Mutations in a nanobody designed against a RimI-like acetylase

The target is the ribosomal protein S18 acetylase RimI-like enzyme from Actinomycetes: MELQYVLDGETEFMLLEPGERESDLEPLKVRLAACVEGRDLSYLVVALDGPAAVGYVEVSVLPYARARRTGHVVAGVRAGYGGRGLGEALMREAVREAQARGMRRLELTVMEHNRRALALYLKCGFQVEGLRRAALEVQGHRIDQYYMGLLLD

Starting nanobody (VHH), numbered sequentially along the chain: QVQLVESGGGLVQAGGSLRLSCAASGRSFFLIVAGWFRQAPGKEREIVGAINLVQGITYYADSVRGRVTISRDYAQNTVYLQMNSLKPEDTAVYYCAASHFAFGPLNVDEDLFKYWGQGTQVTVSS

This is the structural model for those sequences.
């Protein structure tokens, strides 16, 4: 099985660092997708294992002039692909793309008990901006969420 | 440039089962969420259920909870809707829908789905 990072628009790179030859990580294919209209400000960074999407970061941008420089981030990694640096690689590519697009801010929410995701976002430079008390109900339990932001140059 | 084609619709007796398929083609490998919707004659189109294609998280509308299952086959770029214990009120045109964006762990808002199939008729006789 071979995985590669491939950004839509012909950018390609490997998840593996120089000198890595036989790791548990396969090269990952990362693909940047634009919306079907071709002029949407929103974008997607995708990690592929063959034809399958195994991880993603989406950045959604409202089409209104006052909101066009702020992106809302959603990310996910397929079960079995966690713990391999995939989430960090995907997030860093999404941030780099946001900077290239002239965005000023990325923001997201994360369940307060999701320590792995919280640690990832902090590592990528996001800061906690608030606690959304009882923001979700999951299996009859109310869950708090952190609201996090990353300011871009 | 994503095309969705539903199949598997038809006539079935009440209490019966039916499996719908939704095949994706074109630039479909970026699809992150898929959903099934239905529209009965004279009614608004409504969600049946949805799945996050990367994480496997599912949602089902209350009207069908316990009677339907959404699954996926990455090898064939196909999403399935298995419907059991069918009732006459399940009679509708069923639509497959998908998006490149999840807009949360799972997208259930019809307006957020970018691609739609043409629909397949399901008729449940008494």
């Amino acid at each position: 099985m071979e995985l590669q990072y491939v950004l839509d628009g012909e950018t390609e790179f490997m998840l593996l660092e120089p000198g890595e030859r036989e790791s548990d990580l396969e090269p990952l294919k990362v693909r940047l997708a634009a919306c079907v209209e071709g002029r949407d400000l929103s974008y997607l960074v995708v990690a592929l294992d063959g034809p399958a999407a195994v991880g993603y970061v989406e950045v959604s941008v409202l089409p209104y002039a006052r909101a066009r420089r702020t992106g809302h981030v959603v990310a996910g990694v397929r079960a079995g692909y966690g713990g391999r640096g995939l989430g960090e690689a995907l997030m860093r590519e999404a941030v780099r793309e946001a900077q290239a697009r002239g965005m000023r801010r990325l923001e997201l929410t994360v369940m307060e008990h999701n320590r792995r995701a919280l640690a990832l976002y902090l590592k990528c430079g996001f800061q906690v901006e608030g606690l959304r008390r009882a923001a979700l109900e999951v299996q009859g339990h109310r869950i708090d969420q952190y609201y996090m932001g990353l300011l871009l140059d | 440039q994503v095309q969705l084609v539903e199949s598997g619709g038809g006539l079935v007796q009440a209490g019966g089962s039916l499996r719908l398929s939704c095949a994706a083609s074109g630039r479909s490998f970026f699809l992150i969420v898929a959903g099934w919707f239905r529209q009965a004659p004279g009614k608004e189109r409504e969600i049946v259920g949805a799945i996050n294609l990367v994480q496997g998280i599912t949602y089902y509308a209350d009207s069908v909870r316990g009677r339907v299952t959404i699954s996926r086959d990455y090898a064939q770029n196909t999403v399935y809707l298995q419907m059991n214990s069918l009732k006459p009120e399940d009679t509708a045109v069923y639509y497959c829908a998908a998006s490149h964006f999840a807009f949360g762990p799972l997208n259930v808002d019809e307006d957020l789905f970018k691609y739609w199939g043409q629909g397949t008729q399901v008729t449940v006789s008494s």

All structures and binding effects described here are computed predictions, not experimental measurements.

With the starting nanobody as the baseline, Asn52→Leu + Phe101→Gln is predicted to destabilize the complex severely. In the baseline, CDR2 Asn52 hydrogen-bonds to target Tyr56, while CDR3 Phe101 lies against target Cys35, Ser42, Tyr43, Leu44 and Glu58. Leucine cannot form that bond and glutamine lacks the ring. The mutant has no reliable pose, and either loss could be responsible.

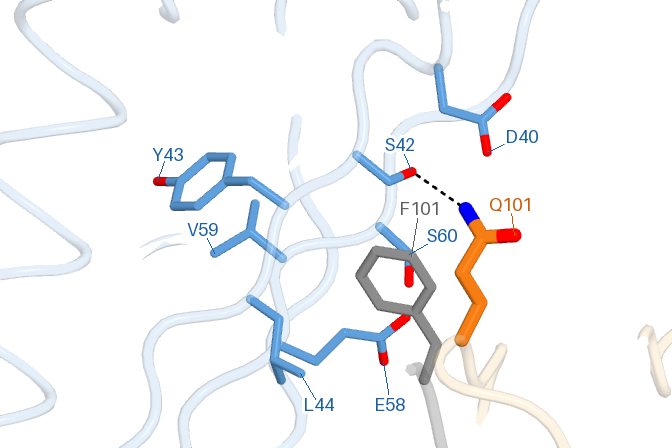
Phe101→Gln near target Ser42, Leu44 and Glu58, with the old side chain gray, the new one orange and target residues blue. Dashes in these pictures mark polar contacts in a single prediction; the text goes by what most predictions agree on, which may be fewer bonds.

Predicted affinity falls sharply with Gln55→Lys + Phe101→Ser. CDR2 Gln55 normally hydrogen-bonds to target Tyr56 and touches Gly76. Lysine replaces its amide with a positive charge, and serine removes most of the bulk at 101, but no dependable pose shows which matters more.

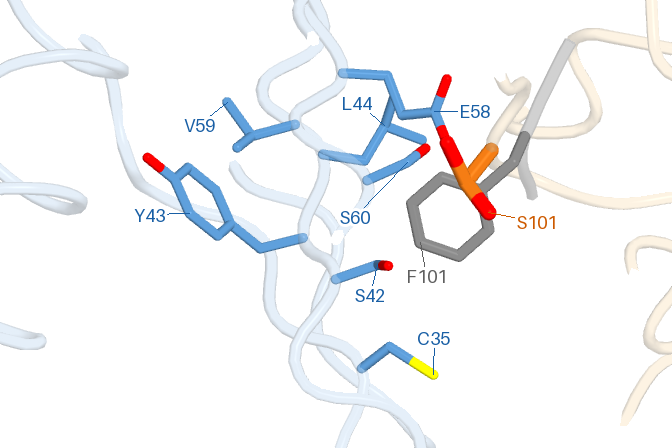
Phe101→Ser near target Cys35, Leu44 and Glu58.

For Asn52→Ser + Lys114→Arg, the modelled interface deteriorates greatly, and the binder's placement becomes uncertain. CDR3 Lys114 only grazes target Glu37, and arginine preserves its charge. Serine may be too short to reach target Tyr56, although the two effects cannot be separated.

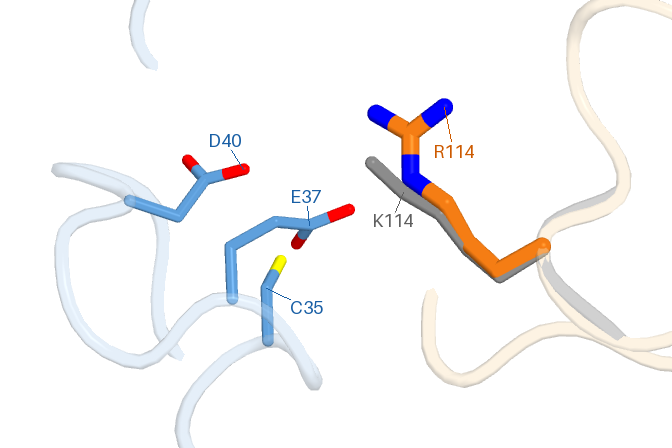
Lys114→Arg overlaid on the baseline pose, near target Glu37 and Asp40.

Val54→Ala + Tyr115→Trp brings a steep fall in predicted affinity, with no trustworthy pose. The binder's CDR2 Val54 sits against target Ala53, Val54, Tyr56 and Arg78, whereas CDR3 Tyr115 hardly reaches target Val36. Trimming the well-packed valine is the likelier cause, though the larger tryptophan may contribute.

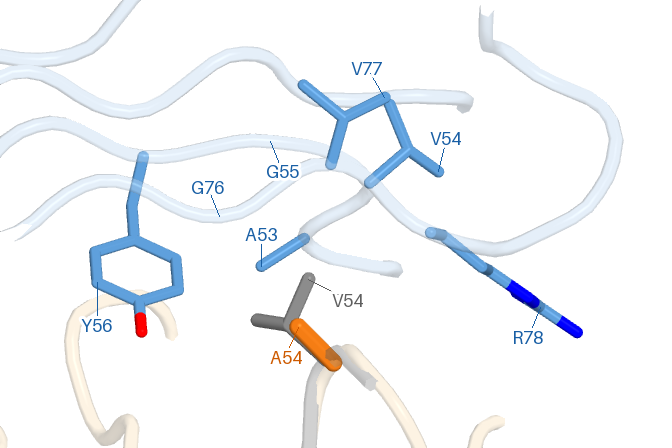
Binder Val54→Ala overlaid on the baseline pose, near target Ala53, Tyr56 and Arg78.

Phe29→Tyr + Phe101→Tyr is predicted to stabilize the complex and becomes the baseline. The binder shifts: CDR1 residue 29 moves from target Arg31 to Leu48, residue 101 leaves its former partners for target Glu37, and binder Phe103 loses its backbone hydrogen bond to target Glu58. The added hydroxyls may favor this arrangement, but the contacts do not clearly explain the gain.

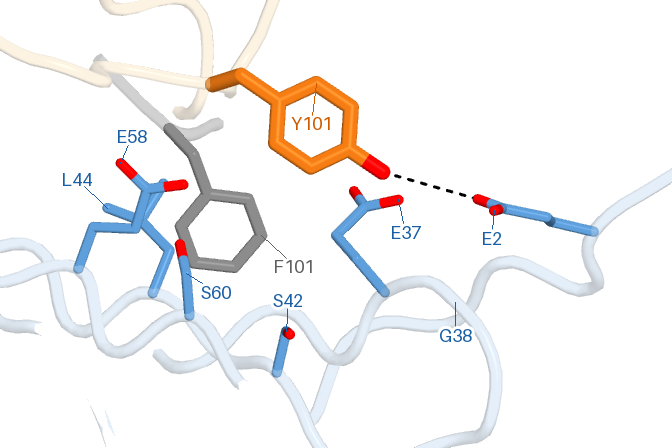
Phe101→Tyr near target Glu37, Leu44 and Glu58.

With Tyr101→Lys, predicted affinity rises, and the lysine is carried forward. Where tyrosine rested against target Glu37, lysine forms salt bridges with target Asp40 and Glu58. A flexible, positively charged side chain appears to suit this acidic patch better than a ring. Elsewhere, binder Phe30 gains contact with target Tyr5, and framework Tyr74 hydrogen-bonds to target Asp49.

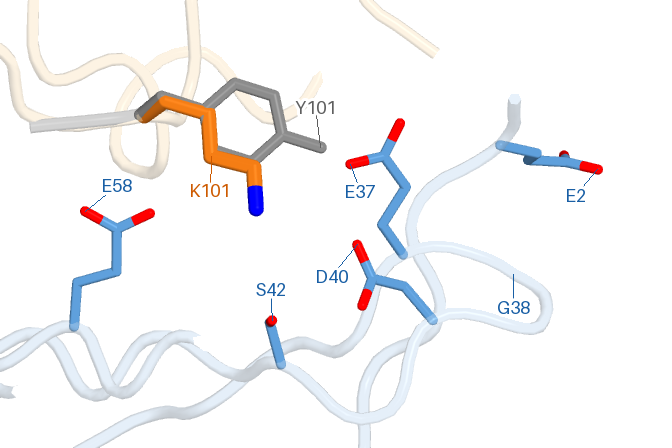
Tyr101→Lys near target Glu37, Asp40 and Glu58.

The modelled interface deteriorates severely under Phe30→Gly + Gln55→Glu. CDR1 Phe30 covers target Tyr5 and the hydrophobic strand residues Ala33, Ala34, Cys35, Leu44 and Val46, whereas glycine makes only glancing contacts. The pose moves, and binder Tyr74 lets go of target Asp49, Ala52 and Arg78. Glu55 retains the glutamine's contacts, so suspicion falls mainly on the missing ring.

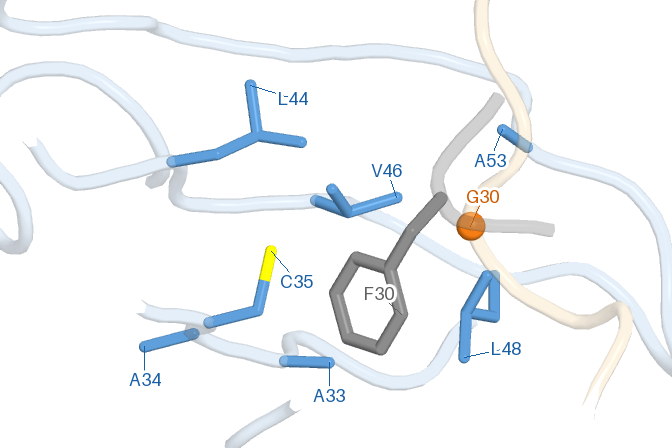
Phe30→Gly near target Ala33, Cys35, Leu44 and Val46.

Phe30→Asp + Ile32→Leu is predicted to destabilize the complex strongly. At CDR1 position 32, leucine meets target Leu44 and Tyr56 just as isoleucine does. Asp30, however, scarcely touches Leu44, and the same Tyr74 contacts disappear. A short, charged side chain is probably a poor match for this nonpolar surface.

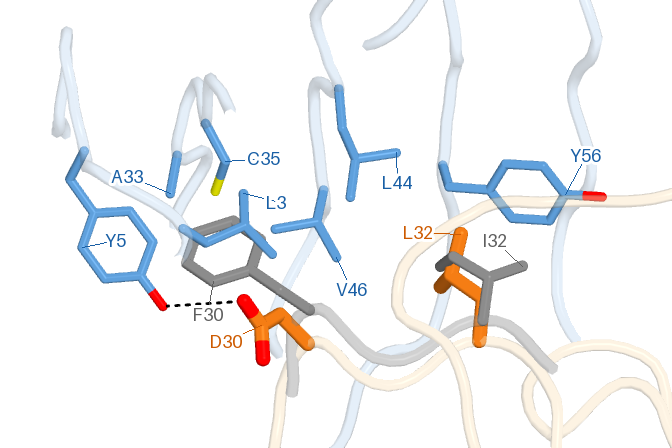
Phe30→Asp + Ile32→Leu near target Leu44, Val46 and Tyr56.

Ile32→Lys alone causes a large drop in predicted affinity. Isoleucine packs against target Leu44 and Tyr56, and the lysine mutant cannot be placed with confidence. Unlike position 101, this site offers no acidic partner among its contacts, so the cost of burying a charge is a plausible explanation.

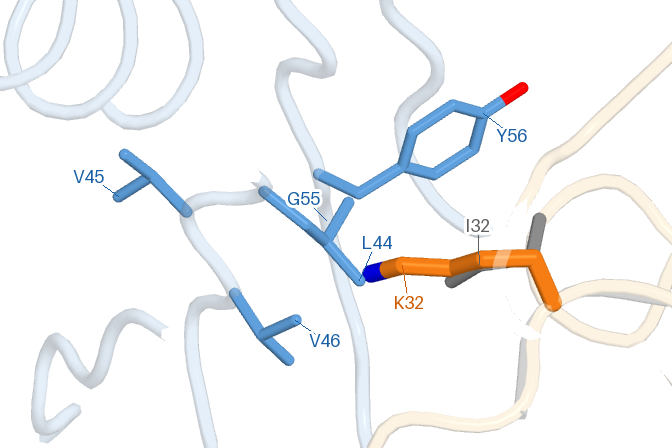
Ile32→Lys overlaid on the baseline pose, near target Leu44 and Tyr56.

Gln55→Tyr + Lys114→Arg greatly lowers predicted affinity and leaves the pose unresolved. Tyrosine may be too bulky to reproduce the glutamine's hydrogen bond to target Tyr56 beside Gly76. Lys114, which now rests on target Met1, could also matter: arginine there has accompanied a large loss twice, though never on its own.

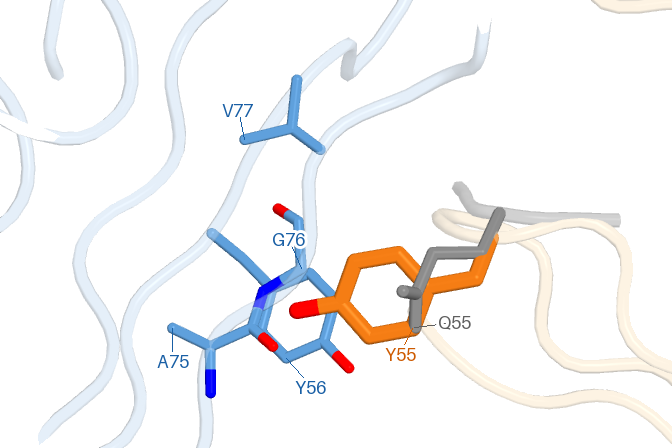
Gln55→Tyr overlaid on the baseline pose, near target Tyr56 and Gly76.

In the His100→Tyr + Lys114→Ile mutant, the modelled interface deteriorates drastically, and no credible pose emerges. Baseline CDR3 His100 contacts target Leu3 and hydrogen-bonds to Glu37. The longer tyrosine may disturb that geometry, while isoleucine removes a positive charge from a loop facing acidic target residues.

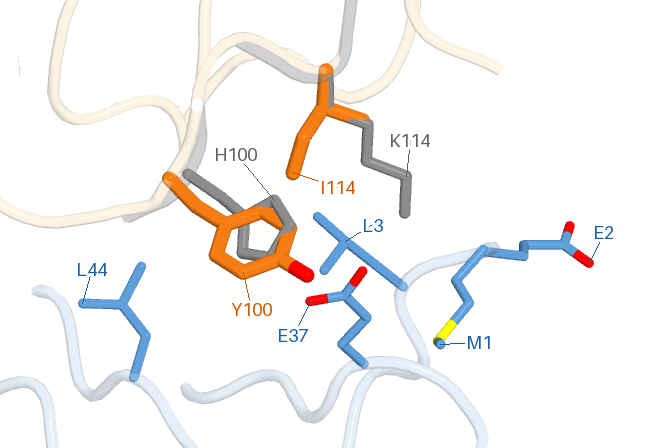
His100→Tyr + Lys114→Ile overlaid on the baseline pose, near target Met1, Leu3 and Glu37.

Tyr29→Glu + Ala102→Pro improves the modelled interface, and both mutations enter the baseline. Glu29 keeps the contact with target Leu48, so a ring seems dispensable there. CDR3 Pro102 still meets target Tyr56 and Val74, and packs against Glu58 in place of alanine's backbone hydrogen bond. Proline may stiffen the loop usefully, but its contribution is not isolated. Binder Val54 also reaches target Val77, while Tyr74 loses its bond to target Asp49.

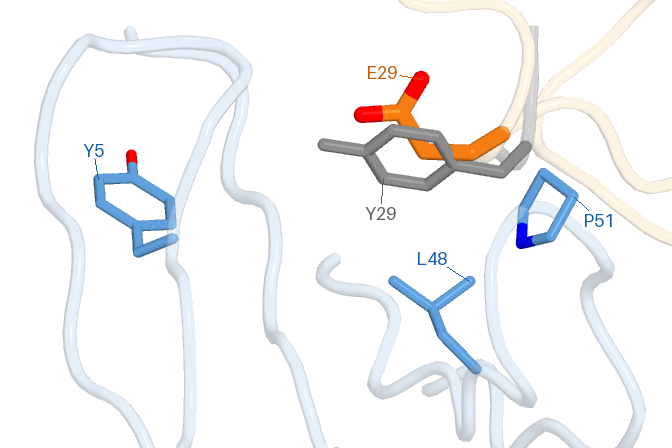
Tyr29→Glu near target Tyr5, Leu48 and Pro51.

Asn52→Trp is predicted to destabilize the complex substantially. The hydrogen bond to target Tyr56 vanishes, and tryptophan finds no lasting contact. Binder Gln55 leaves target Gly76, and Tyr74 loses hydrogen bonds to target Arg78 and Tyr81; new contacts between binder His100 and target Glu37 do not compensate. Together with the leucine and serine mutants, this suggests that both the size and the amide of asparagine matter.

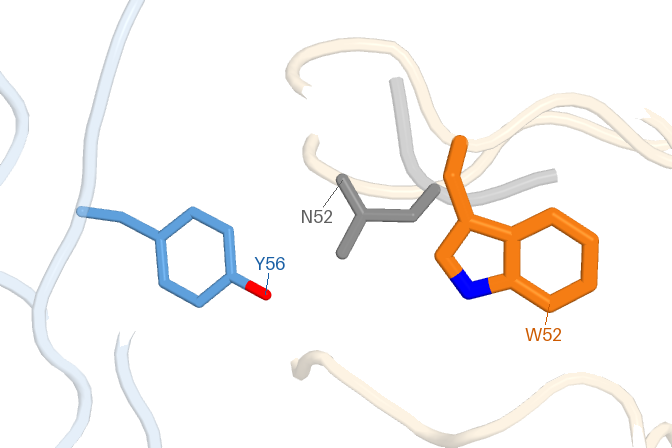
Asn52→Trp near target Tyr56.

Predicted affinity falls with Gln55→Ile, though less steeply. Isoleucine touches target Gly76 and Val77 but gives up both the hydrogen bond and the packing with Tyr56. Binder Val54 loses target Val77, and Tyr74 again loses its bonds to target Arg78 and Tyr81. Hydrophobic contact apparently cannot substitute for the polar link.

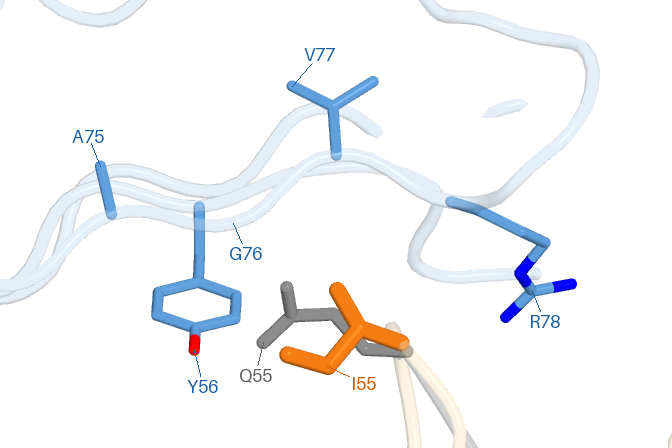
Gln55→Ile near target Tyr56, Gly76 and Val77.

Phe30→Ser + Ile32→Val produces a major deterioration of the modelled interface. Val32 preserves the contacts with target Leu44 and Tyr56, but Ser30 retains only Cys35 from the patch that phenylalanine covers. Lost hydrophobic burial at position 30 is again the likely cause.

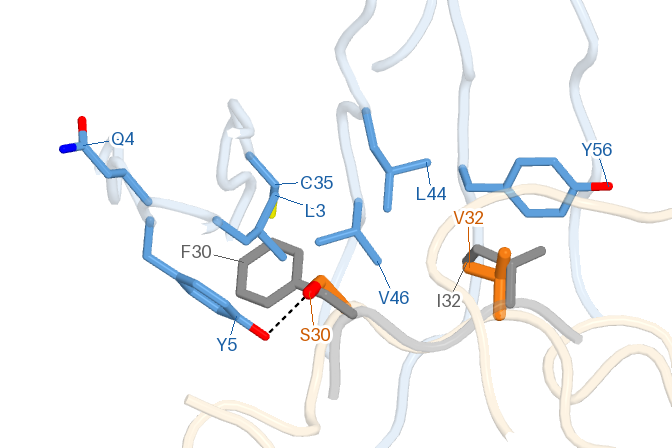
Phe30→Ser + Ile32→Val near target Cys35, Leu44 and Tyr56.

For Arg27→Tyr + Tyr115→Arg, predicted affinity drops sharply. Both sites are peripheral: CDR1 residue 27 goes from brushing target Val6 to brushing Pro51, and residue 115, previously without a stable partner, just reaches target Met1. These slight contacts do not explain the loss, which may be indirect. Binder Phe30 trades target Ala33 and Ala34 for Leu48, which binder Glu29 vacates. New bonds from binder Leu53 to target Arg78 and from Lys101 to target Glu37 do not offset the change.

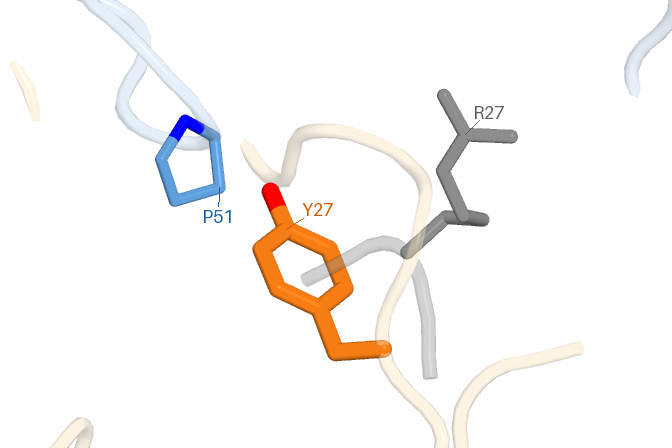
Arg27→Tyr near target Pro51, with the baseline binder overlaid on the mutant pose.

Phe30→Val + Pro102→Ala is predicted to destabilize the complex. Val30 contacts only target Tyr5, and Ala102 keeps target Tyr56 but not Glu58 or Val74, while binder Leu106 gains target Leu136. Both mutations reduce packing. The loss is milder than in the mutants with glycine, aspartate or serine at 30, perhaps because valine is hydrophobic, although the accompanying mutations differ.

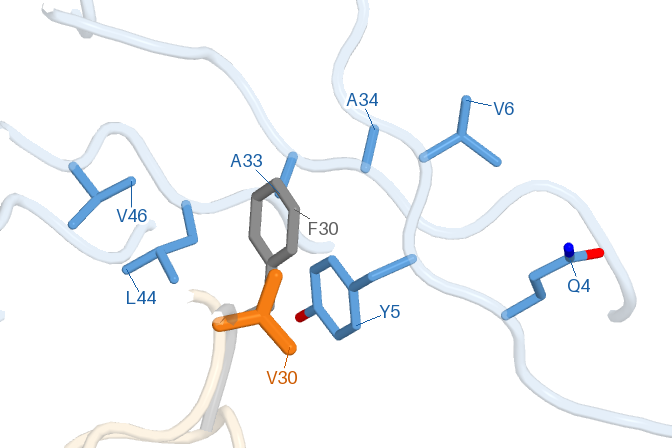
Phe30→Val near target Tyr5, Ala33, Leu44 and Val46.

The best design therefore carries Phe29→Glu + Phe101→Lys + Ala102→Pro. Its interface is modelled with confidence, and its predicted affinity is far above that of the starting nanobody. Its sequence is: QVQLVESGGGLVQAGGSLRLSCAASGRSEFLIVAGWFRQAPGKEREIVGAINLVQGITYYADSVRGRVTISRDYAQNTVYLQMNSLKPEDTAVYYCAASHKPFGPLNVDEDLFKYWGQGTQVTVSS

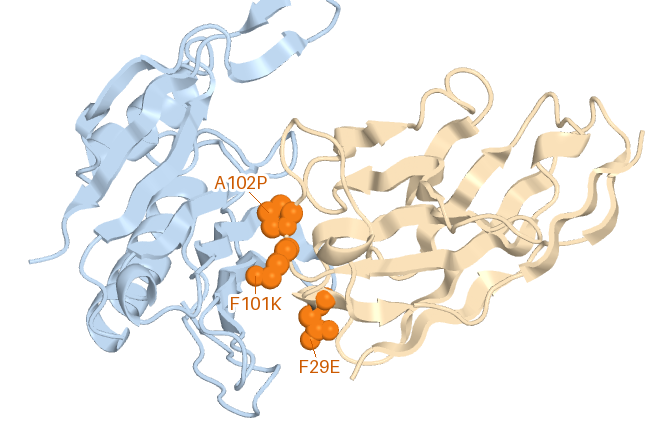
The final complex, with the target pale blue, the binder pale orange and side chains that differ from the start as orange spheres.

Against this target, the predictions favor hydrophobic cover for the strands and positive charge beside the acidic patch. Binder Phe30 supplies a large nonpolar side chain over target Ala33 to Cys35, Leu44 and Val46, with aliphatic Ile32 alongside. Target Tyr56 is the hub, accepting packing from binder Ile32, Val54 and Pro102 and hydrogen bonds from the amides of Asn52 and Gln55. Lysine is favored at 101, where it pairs with target Asp40 and Glu58, and position 29 tolerates glutamate. Binder Lys114, which finally pairs with target Glu37, and framework Tyr74, which bonds to target Arg78 and Tyr81, appear worth keeping, though neither is tested alone.

The predictions argue most directly against lysine at 32, tryptophan at 52 and isoleucine at 55. Paired mutations also warn against small or polar residues at 30, shrinking binder Val54, and assuming that peripheral positions such as 27 and 115 can be changed freely.